# A nanobody against a BspA family surface protein

The site on this target poses a problem of mixed chemistry: glutamates and lysines lie close to a few hydrophobic side chains, spread over a helix and the loops beside it. A binder has to cover the nonpolar atoms without leaving nearby charged and polar groups short of partners.

The target is a BspA family leucine-rich repeat surface protein from an uncultured Brachyspira species, possibly just one domain of it, and the binder is a 112-residue nanobody. All structures and binding effects here are computed, and experiments would be needed to confirm them.

Target sequence: MEKEFKPKTREELEELVENESINLGDIDTSLITNMGKLFRGSNRKDFSGIETWDTSNVINMSEMFRKAENFNHNINSWDTSKVEFMDGMFQDAVNFNQPLDNWDTSHVMNMR

Starting nanobody: EVQLVESGGGLVQAGGSLRLSCVASGIISSKNLLAWYRQPPGNERDWVATIGSKYIHYADSVKGRFTVSRDNAKNTLYLQMNSLEPEDTATYYCWDFSRRIWGQGTLVTVSS

Backbone model:
Amino acid sequence: MEKEFKPKTREELEELVENESINLGDIDTSLITNMGKLFRGSNRKDFSGIETWDTSNVINMSEMFRKAENFNHNINSWDTSKVEFMDGMFQDAVNFNQPLDNWDTSHVMNMR
Amino acid sequence: EVQLVESGGGLVQAGGSLRLSCVASGIISSKNLLAWYRQPPGNERDWVATIGSKYIHYADSVKGRFTVSRDNAKNTLYLQMNSLEPEDTATYYCWDFSRRIWGQGTLVTVSS
Repeated sequence: MEKEFKPKTREELEELVENESINLGDIDTSLITNMGKLFRGSNRKDFSGIETWDTSNVINMSEMFRKAENFNHNINSWDTSKVEFMDGMFQDAVNFNQPLDNWDTSHVMNMR
Repeated sequence: EVQLVESGGGLVQAGGSLRLSCVASGIISSKNLLAWYRQPPGNERDWVATIGSKYIHYADSVKGRFTVSRDNAKNTLYLQMNSLEPEDTATYYCWDFSRRIWGQGTLVTVSS
């Protein structure tokens, strides 16, 4: 099923996620390789649909949810096999408590 | 209260062109994400195109034929429709994602 939004660049994705009227599940992320800091310090409260994101081409998730205090959504289904950077991904995401045991982190260079 | 008013619809022969306008009664800033939708007779409302400050995306059915644009100084959203086909017959609506408001629509009829 075609999703309503298909950002071609990191900058387009940033614009879409900053608009809290948009459900994250309506975004096709298949063209995106860089999600570093995407929700850093975000006050967003509703992360519904983010579990459906196609992360198979993502390289960078560094600080993606750093200080995203309302983030506690299950993302165990994400394909992390190409991710190289995850440092600080959940730093100060004080409410995050979800399993990540399905994640392939074999290519991650920095997990701090 | 902000209202959206579409105009520019009418009857056109296949292969022809029309330019639709959607004028907002309030300020449309560069951060507003705006869209065109259409409702063919007897059918559901379908997404056509979305435009933000950096984000632009078209439904596959109109890509290459339709161009969405905006003039923020005039609080106006445009849809240039070229190479029109009978399947493009619909009432066209503009939508503001941030305010979650619809226009009242403008009818486009494409005859063979």

Residues are numbered sequentially along each chain, not by an antibody scheme. Mutations are always in the nanobody, and each design is built on and compared with the baseline, the best design so far.

## CDR2 and the neighbouring loops

The first design combines L33I in CDR1 with K54Y in CDR2. Leu33 rests against the target's Leu16 and Ile22, while the backbone of Lys54 hydrogen-bonds to Glu15 on the target helix. Predicted affinity falls sharply, and no reliable binding mode emerges. Losing a positive charge near the acidic helix may contribute, but the two mutations cannot be separated.

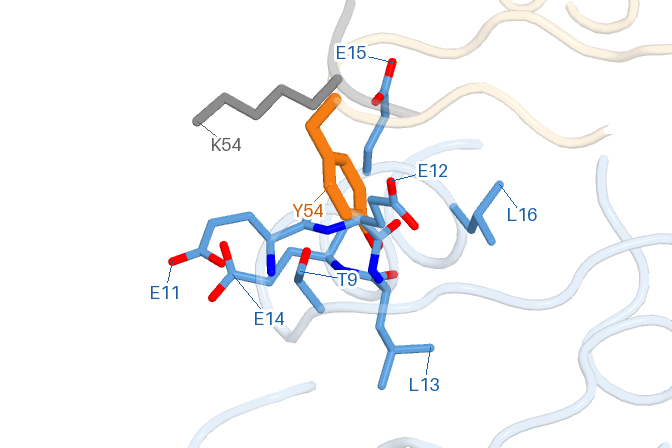
K54Y is overlaid on the baseline pose near target Glu11, Glu12 and Glu15, with the old side chain gray, the new one orange and target residues blue. Dashes in these pictures mark polar contacts in a single prediction; the text follows the consensus of the predictions, so the two can differ.

Y55F and H57W both change CDR2. Tyr55 lies against the target's Phe5, Pro7, Glu12 and Leu16, hydrogen-bonds to the main chain of Lys6, and uses its own backbone to bond to Glu15. His57 leans on target Lys6. This design ranks far lower, and its placement is uncertain. Phenylalanine lacks the hydroxyl that bonds to Lys6, and tryptophan needs more room than histidine, so either could be responsible.

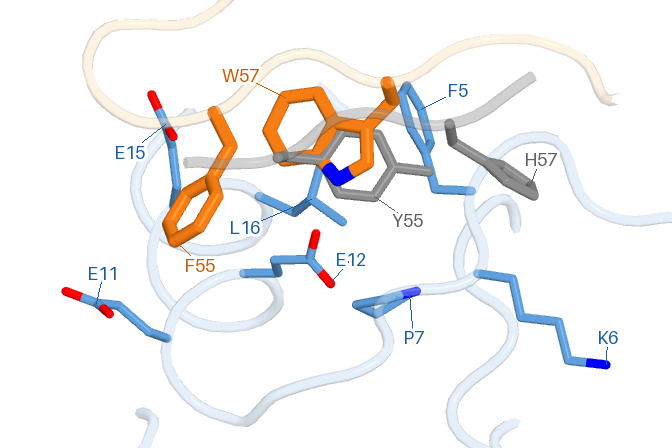
Y55F and H57W are shown with target Phe5, Lys6, Pro7, Glu12 and Leu16.

T50S removes a methyl group from CDR2, and S98T adds one to CDR3. Thr50 only grazes target Phe5, and Ser98 hydrogen-bonds to target Asn19. The pair is expected to reduce affinity greatly, and the complex cannot be modelled with confidence. Both hydroxyls are retained, and the known contacts do not explain so large an effect.

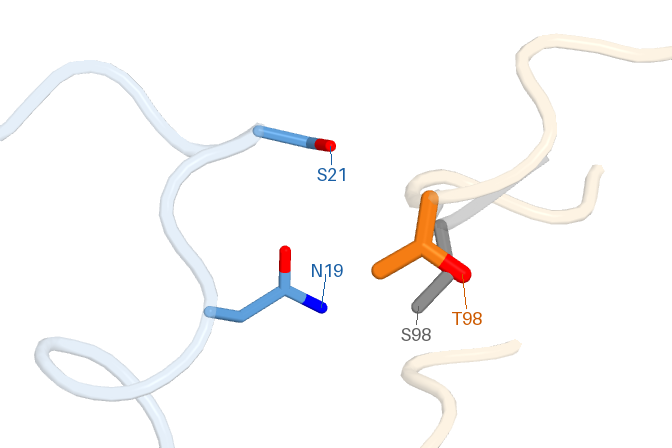
S98T is overlaid on the baseline pose beside target Asn19 and Ser21.

Next come G52T and F97M. Gly52 sits just within reach of target Glu15. Phe97, in CDR3, covers the target's Glu4 and Phe5 and bonds to Ser21 through its backbone. The result is a much poorer predicted binder with no dependable pose. A branched side chain may not fit where glycine sat, and flexible methionine may cover the surface less well than a ring.

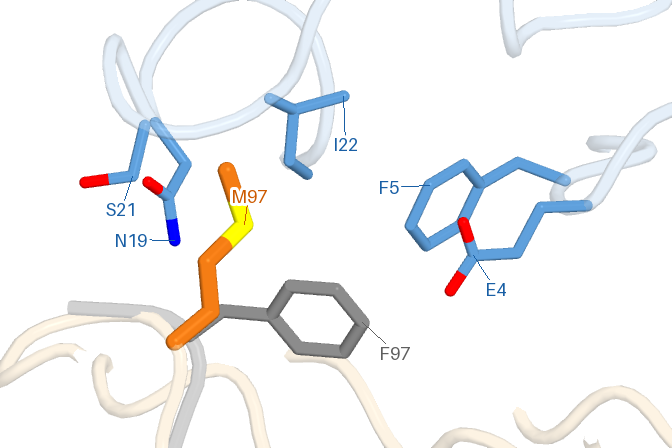
F97M is overlaid on the baseline pose among target Glu4, Phe5, Ser21 and Ile22.

## Along the target helix and the Lys6 loop

S30N and S53K both border target Glu15. Ser30, in CDR1, brushes it, while Ser53 hydrogen-bonds to it through both backbone and side chain. Predicted affinity is essentially unchanged, so the baseline stays. Asn30 remains a marginal contact, and Lys53 keeps only the backbone bond. The serine hydroxyl therefore seems dispensable, perhaps because a positive charge near the acidic helix offsets its loss.

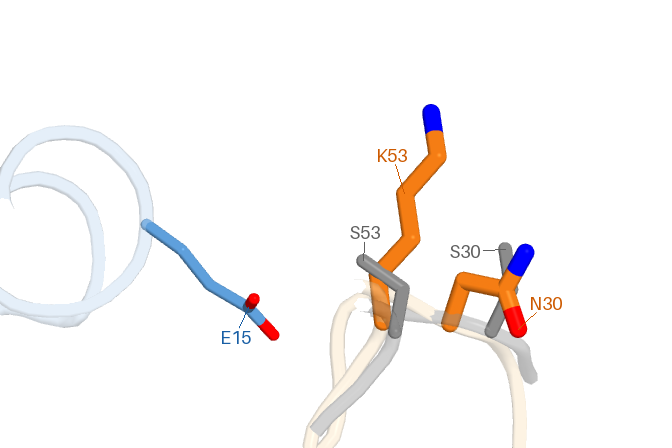
S53K and S30N are shown beside target Glu15.

L33N and Y55R put polar residues in place of the leucine on target Leu16 and Ile22 and the tyrosine between target Pro7 and the helix. They are expected to hurt badly, and the nanobody finds no clear position. Arginine might seem suited to nearby glutamates, but these mutations probably strip too much cover from the target's hydrophobic patch.

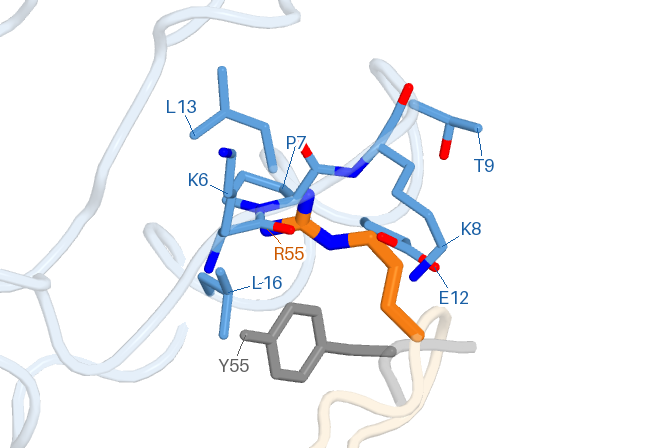
Y55R is overlaid on the baseline pose near target Lys6, Pro7, Glu12 and Leu16.

T50D and H57G alter the light contact with target Phe5 and the histidine lying on target Lys6. Predicted affinity drops steeply, with no trustworthy pose. Aspartate would bring a negative charge close to target Glu4, and glycine may loosen this stretch of CDR2.

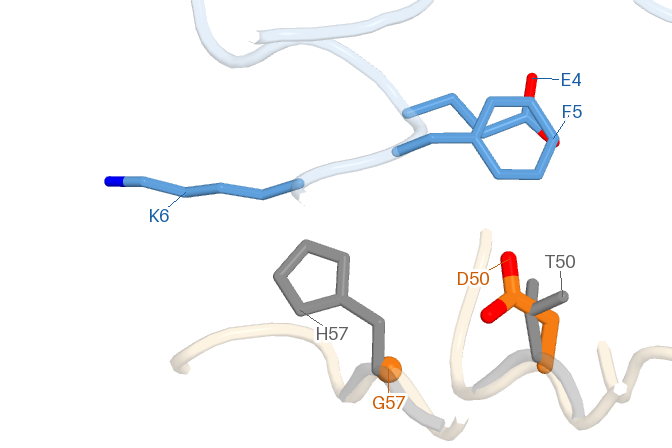
H57G and T50D are overlaid on the baseline pose by target Glu4, Phe5 and Lys6.

S53K returns, this time with H57N, replacing the serine bonded to target Glu15 and the histidine against target Lys6. This design is a better predicted binder and becomes the baseline. Lys53 keeps the backbone bond to Glu15, and Asn57 only skims the target's Lys6 and Lys8. S53K made little difference alongside S30N, which points tentatively to H57N. A small, neutral amide may sit more comfortably by the lysines, though no new strong contact explains the gain.

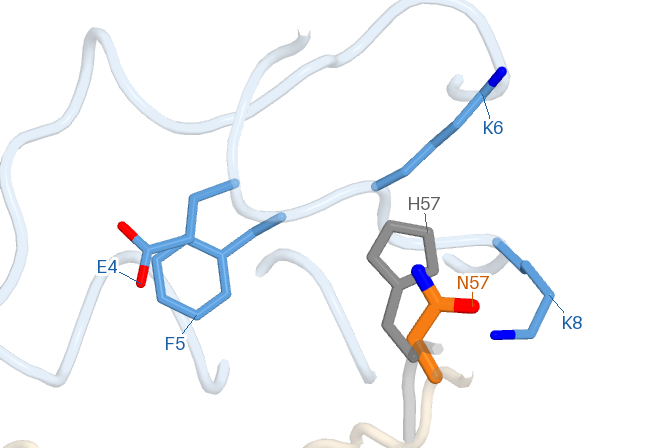
H57N is shown with target Glu4, Phe5, Lys6 and Lys8.

## The hydrophobic patch and its polar rim

In the new baseline, Leu33 touches target Phe5 as well as Leu16 and Ile22, and Lys53 bonds to target Glu15 through its backbone. With L33T and K53N, the design ranks much lower. Thr33 trades the nonpolar contacts for a hydrogen bond to target Asn19, while Asn53 preserves the backbone bond. An exposed hydrogen bond is probably poor compensation for hydrophobic packing, and the lost positive charge may also matter.

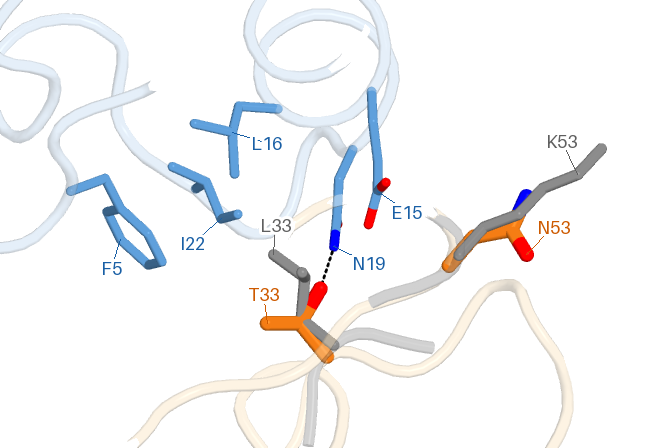
L33T and K53N are shown with target Phe5, Glu15, Leu16, Asn19 and Ile22.

N57E changes the amide near the target's Lys6 and Lys8, and R100L replaces a CDR3 arginine that hydrogen-bonds to the main chain of target Ser21. Together they are expected to reduce affinity substantially. Glu57 does form a salt bridge with Lys8, but Leu100 loses the hydrogen bond and hardly reaches Ser21. The bridge may be worth little in competition with water, and both mutations make the nanobody more negative against a largely acidic site.

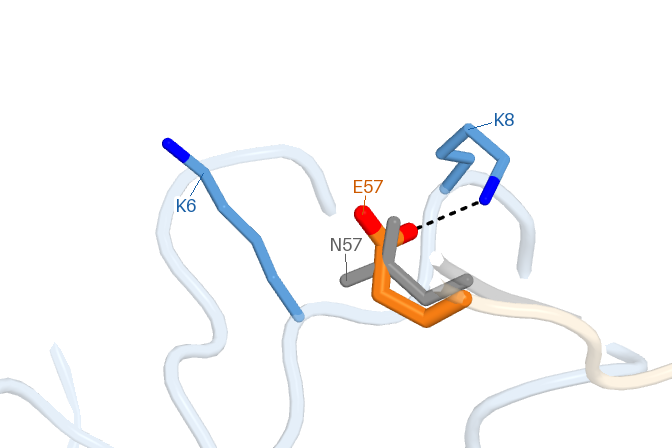
N57E is shown beside target Lys6 and Lys8.

G52Y and I56Y add two aromatic rings to CDR2. Gly52 makes faint contact with target Glu15, and the backbone of Ile56 hydrogen-bonds to target Lys8. Predicted affinity falls a long way, and the binding mode is unresolved. As with threonine, a side chain at position 52 may crowd the helix, though Tyr56 could also disturb the loop.

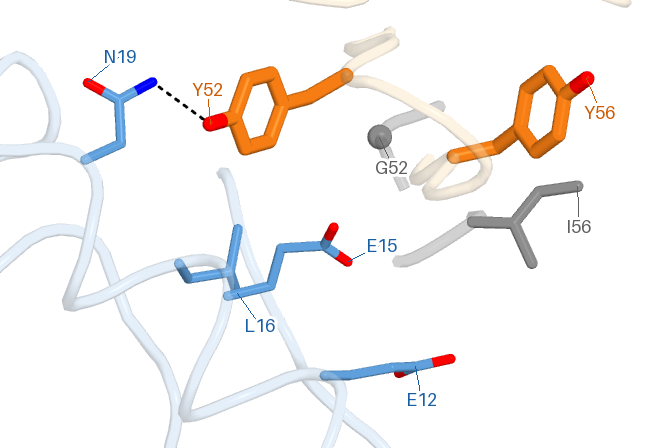
G52Y and I56Y are shown with target Glu12, Glu15, Leu16 and Asn19.

Y55V shortens the residue spanning target Phe5, Pro7, Glu12 and Leu16, while R100Y replaces the arginine bonded to target Ser21. This is a far poorer predicted binder, without a credible pose. Valine is hydrophobic, but it is probably too short to fill the tyrosine's space and has no side-chain donor for the Lys6 main chain.

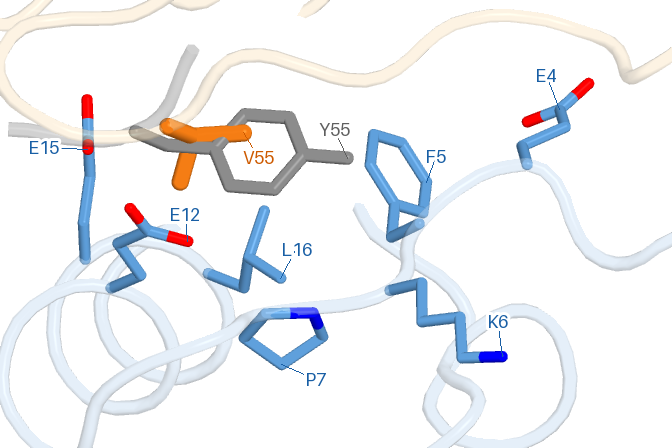
Y55V is shown among target Phe5, Lys6, Pro7, Glu12 and Leu16.

Y55R with R100Y swaps the same two residues, the tyrosine beside target Pro7 and the arginine at target Ser21. The swap is expected to hurt severely, and placement is again unreliable. Arginine has length and hydrogen-bond donors, but may not reproduce the fit of a ring. R100Y is shared with the preceding design and could contribute to both losses.

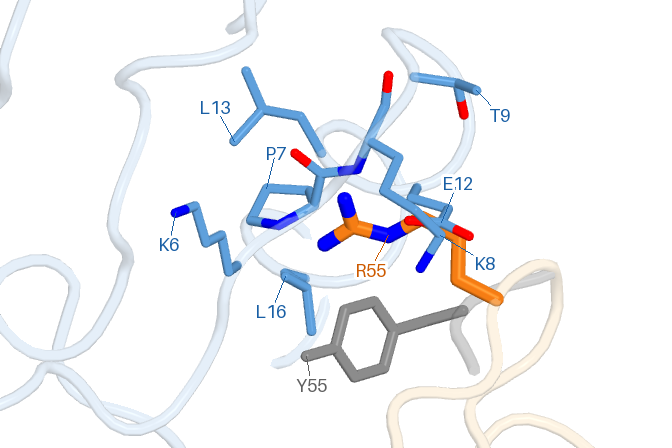
Y55R is overlaid on the baseline pose near target Lys6, Pro7, Lys8, Glu12 and Leu16.

L33P and Y55W change two residues that both contact target Phe5 and Leu16. The design ranks far below the baseline and yields no convincing complex. Proline removes a backbone NH and may distort the end of CDR1, while tryptophan is wider than tyrosine and places its donor differently.

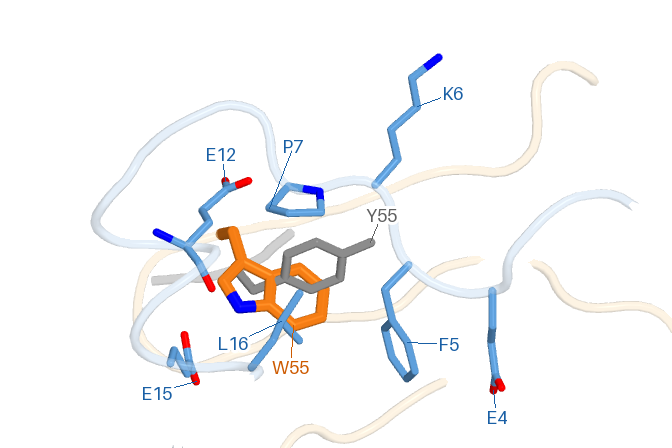
Y55W is overlaid on the baseline pose among target Phe5, Pro7, Glu12 and Leu16.

## Around target Glu4, Phe5 and Asn19

L33I reshapes the leucine on the target's Phe5, Leu16 and Ile22, and T50R lengthens the threonine that just reaches Phe5. Predicted affinity rises, and both mutations join the baseline. Arg50 forms a salt bridge with target Glu4, hydrogen-bonds to its main chain, and lies along Glu4 and Phe5. Ile33 now rests on target Glu15, and the backbone of the nanobody's Lys31 gains a bond to target Asn19.

Arginine is the likelier source of the gain, since its charged tip suits the glutamate and its long stem can cover Phe5, but it is not tested alone. The result also shows that Ile33 can be tolerated, shifting suspicion in the first design toward K54Y.

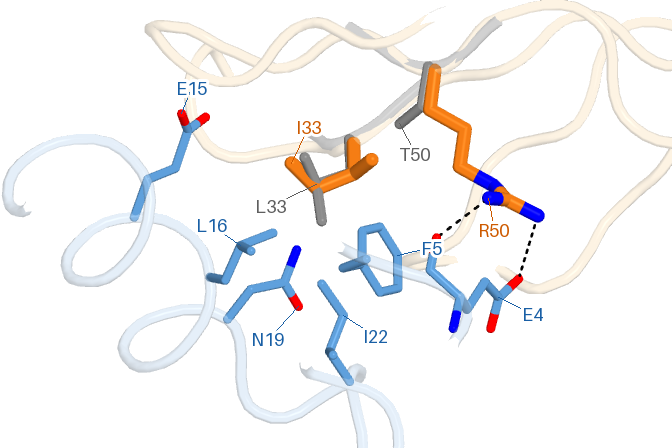
L33I and T50R are shown with target Glu4, Phe5, Glu15, Leu16 and Asn19.

F97I and S98N change adjacent CDR3 residues. At this stage Phe97 lies on target Glu4 and Phe5, and Ser98 only brushes target Asn19 and Ser21. The pair is expected to enhance affinity and is carried forward. Ile97 keeps the Phe5 contact and Asn98 hydrogen-bonds to Asn19, while the nanobody's framework Tyr37 loses its bond to Glu4. The longer amide may reach Asn19 more easily, and a compact isoleucine may leave more room around Arg50.

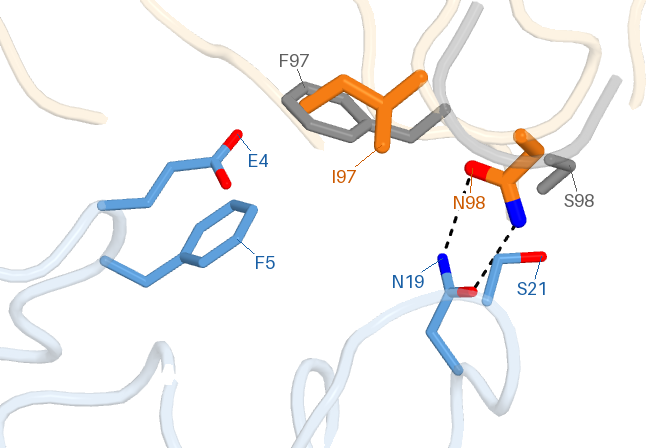
F97I and S98N are shown with target Glu4, Phe5, Asn19 and Ser21.

K31I replaces a CDR1 lysine that now merely grazes target Asn19, and R50Y replaces the arginine paired with target Glu4. This design ranks lower. Tyr50 still lies against Glu4 and Phe5 and hydrogen-bonds to Glu4, but the salt bridge and main-chain bond are gone. Ile31 stays marginal, and Ile33 gains contact with Asn19. Because the packing survives, the loss suggests that positive charge matters here, although both mutations remove one.

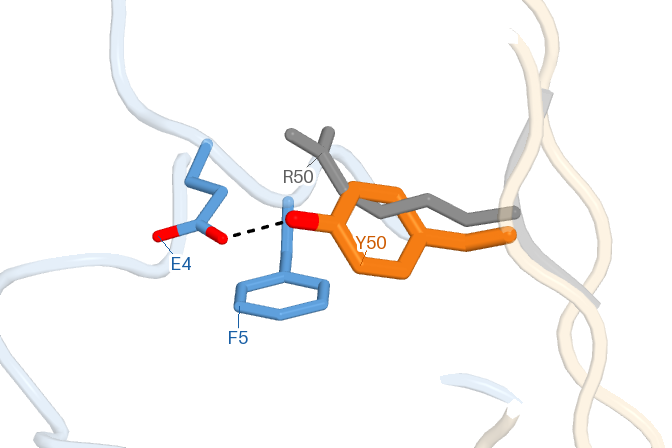
R50Y is shown beside target Glu4 and Phe5.

N57Y enlarges the residue skimming target Lys6 and Lys8, and N98S shortens the one bonded to target Asn19. Predicted affinity falls heavily, leaving no well-defined pose. Earlier baselines had Ser98 and were modelled in place, so the tyrosine is the stronger suspect. Like tryptophan, it may be too bulky at position 57.

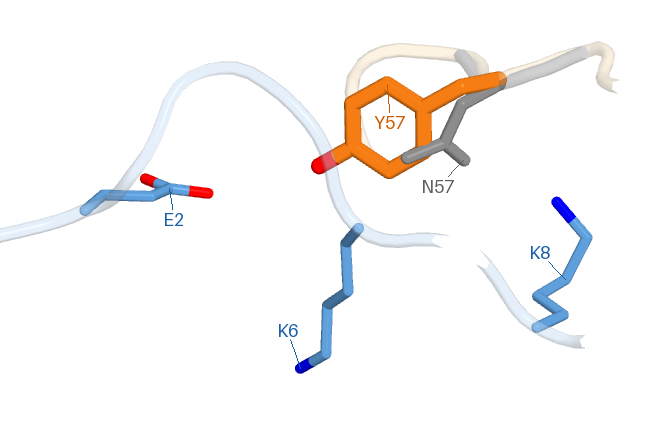
N57Y is overlaid on the baseline pose near target Glu2, Lys6 and Lys8.

G52P and Y55F change the glycine near target Glu15 and the tyrosine bonded to the main chain of target Lys6. They are expected to reduce affinity drastically, and the pose is indeterminate. Proline may bend CDR2 away from Glu15, and phenylalanine again lacks the bonding hydroxyl.

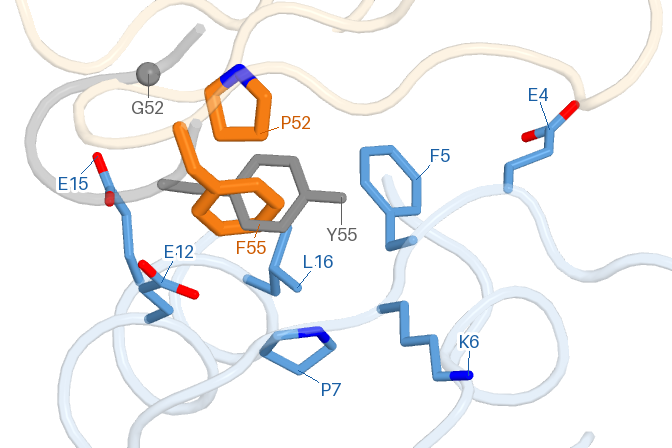
Y55F and G52P are shown with target Phe5, Lys6, Pro7, Glu15 and Leu16.

## What this target wants from a binder

The best design carries L33I, T50R, S53K, H57N, F97I and S98N. It is a far better predicted binder than the starting nanobody, and its interface is modelled with confidence.

Best design: EVQLVESGGGLVQAGGSLRLSCVASGIISSKNILAWYRQPPGNERDWVARIGKKYINYADSVKGRFTVSRDNAKNTLYLQMNSLEPEDTATYYCWDINRRIWGQGTLVTVSS

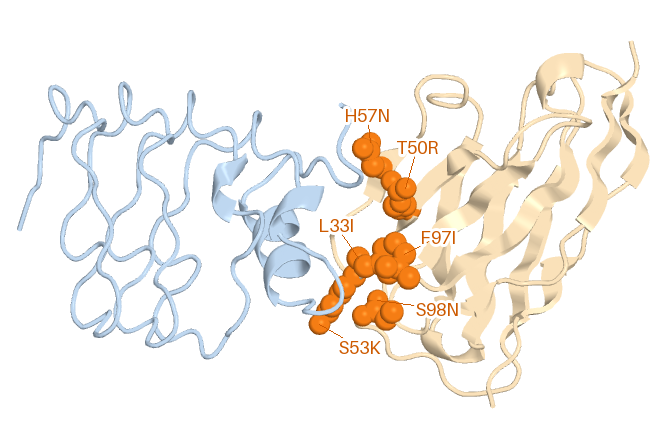
The whole final complex is shown with the target pale blue, the nanobody pale orange and the side chains that differ from the start as orange spheres.

The predictions favor an interface built on CDR2. Tyr55 supplies a ring for the target's Phe5, Pro7, Glu12 and Leu16, and a hydroxyl for the Lys6 main chain. The backbone at positions 53 to 55 holds target Glu15, and that of Ile56 holds target Lys8. Every design that replaces Tyr55 or Gly52 ranks far lower, though each carries a second mutation.

Around this core, the predictions favor a long, positive side chain at position 50 for target Glu4, a compact hydrophobic one at 97 for Phe5, and an amide at 98 for Asn19. Position 33 appears to suit leucine or isoleucine, and position 57 a small, neutral polar residue. They argue against bulk at 52 or 57, polar residues or proline at 33, and added negative charge. They also give no support for trading away Lys54 or Arg100.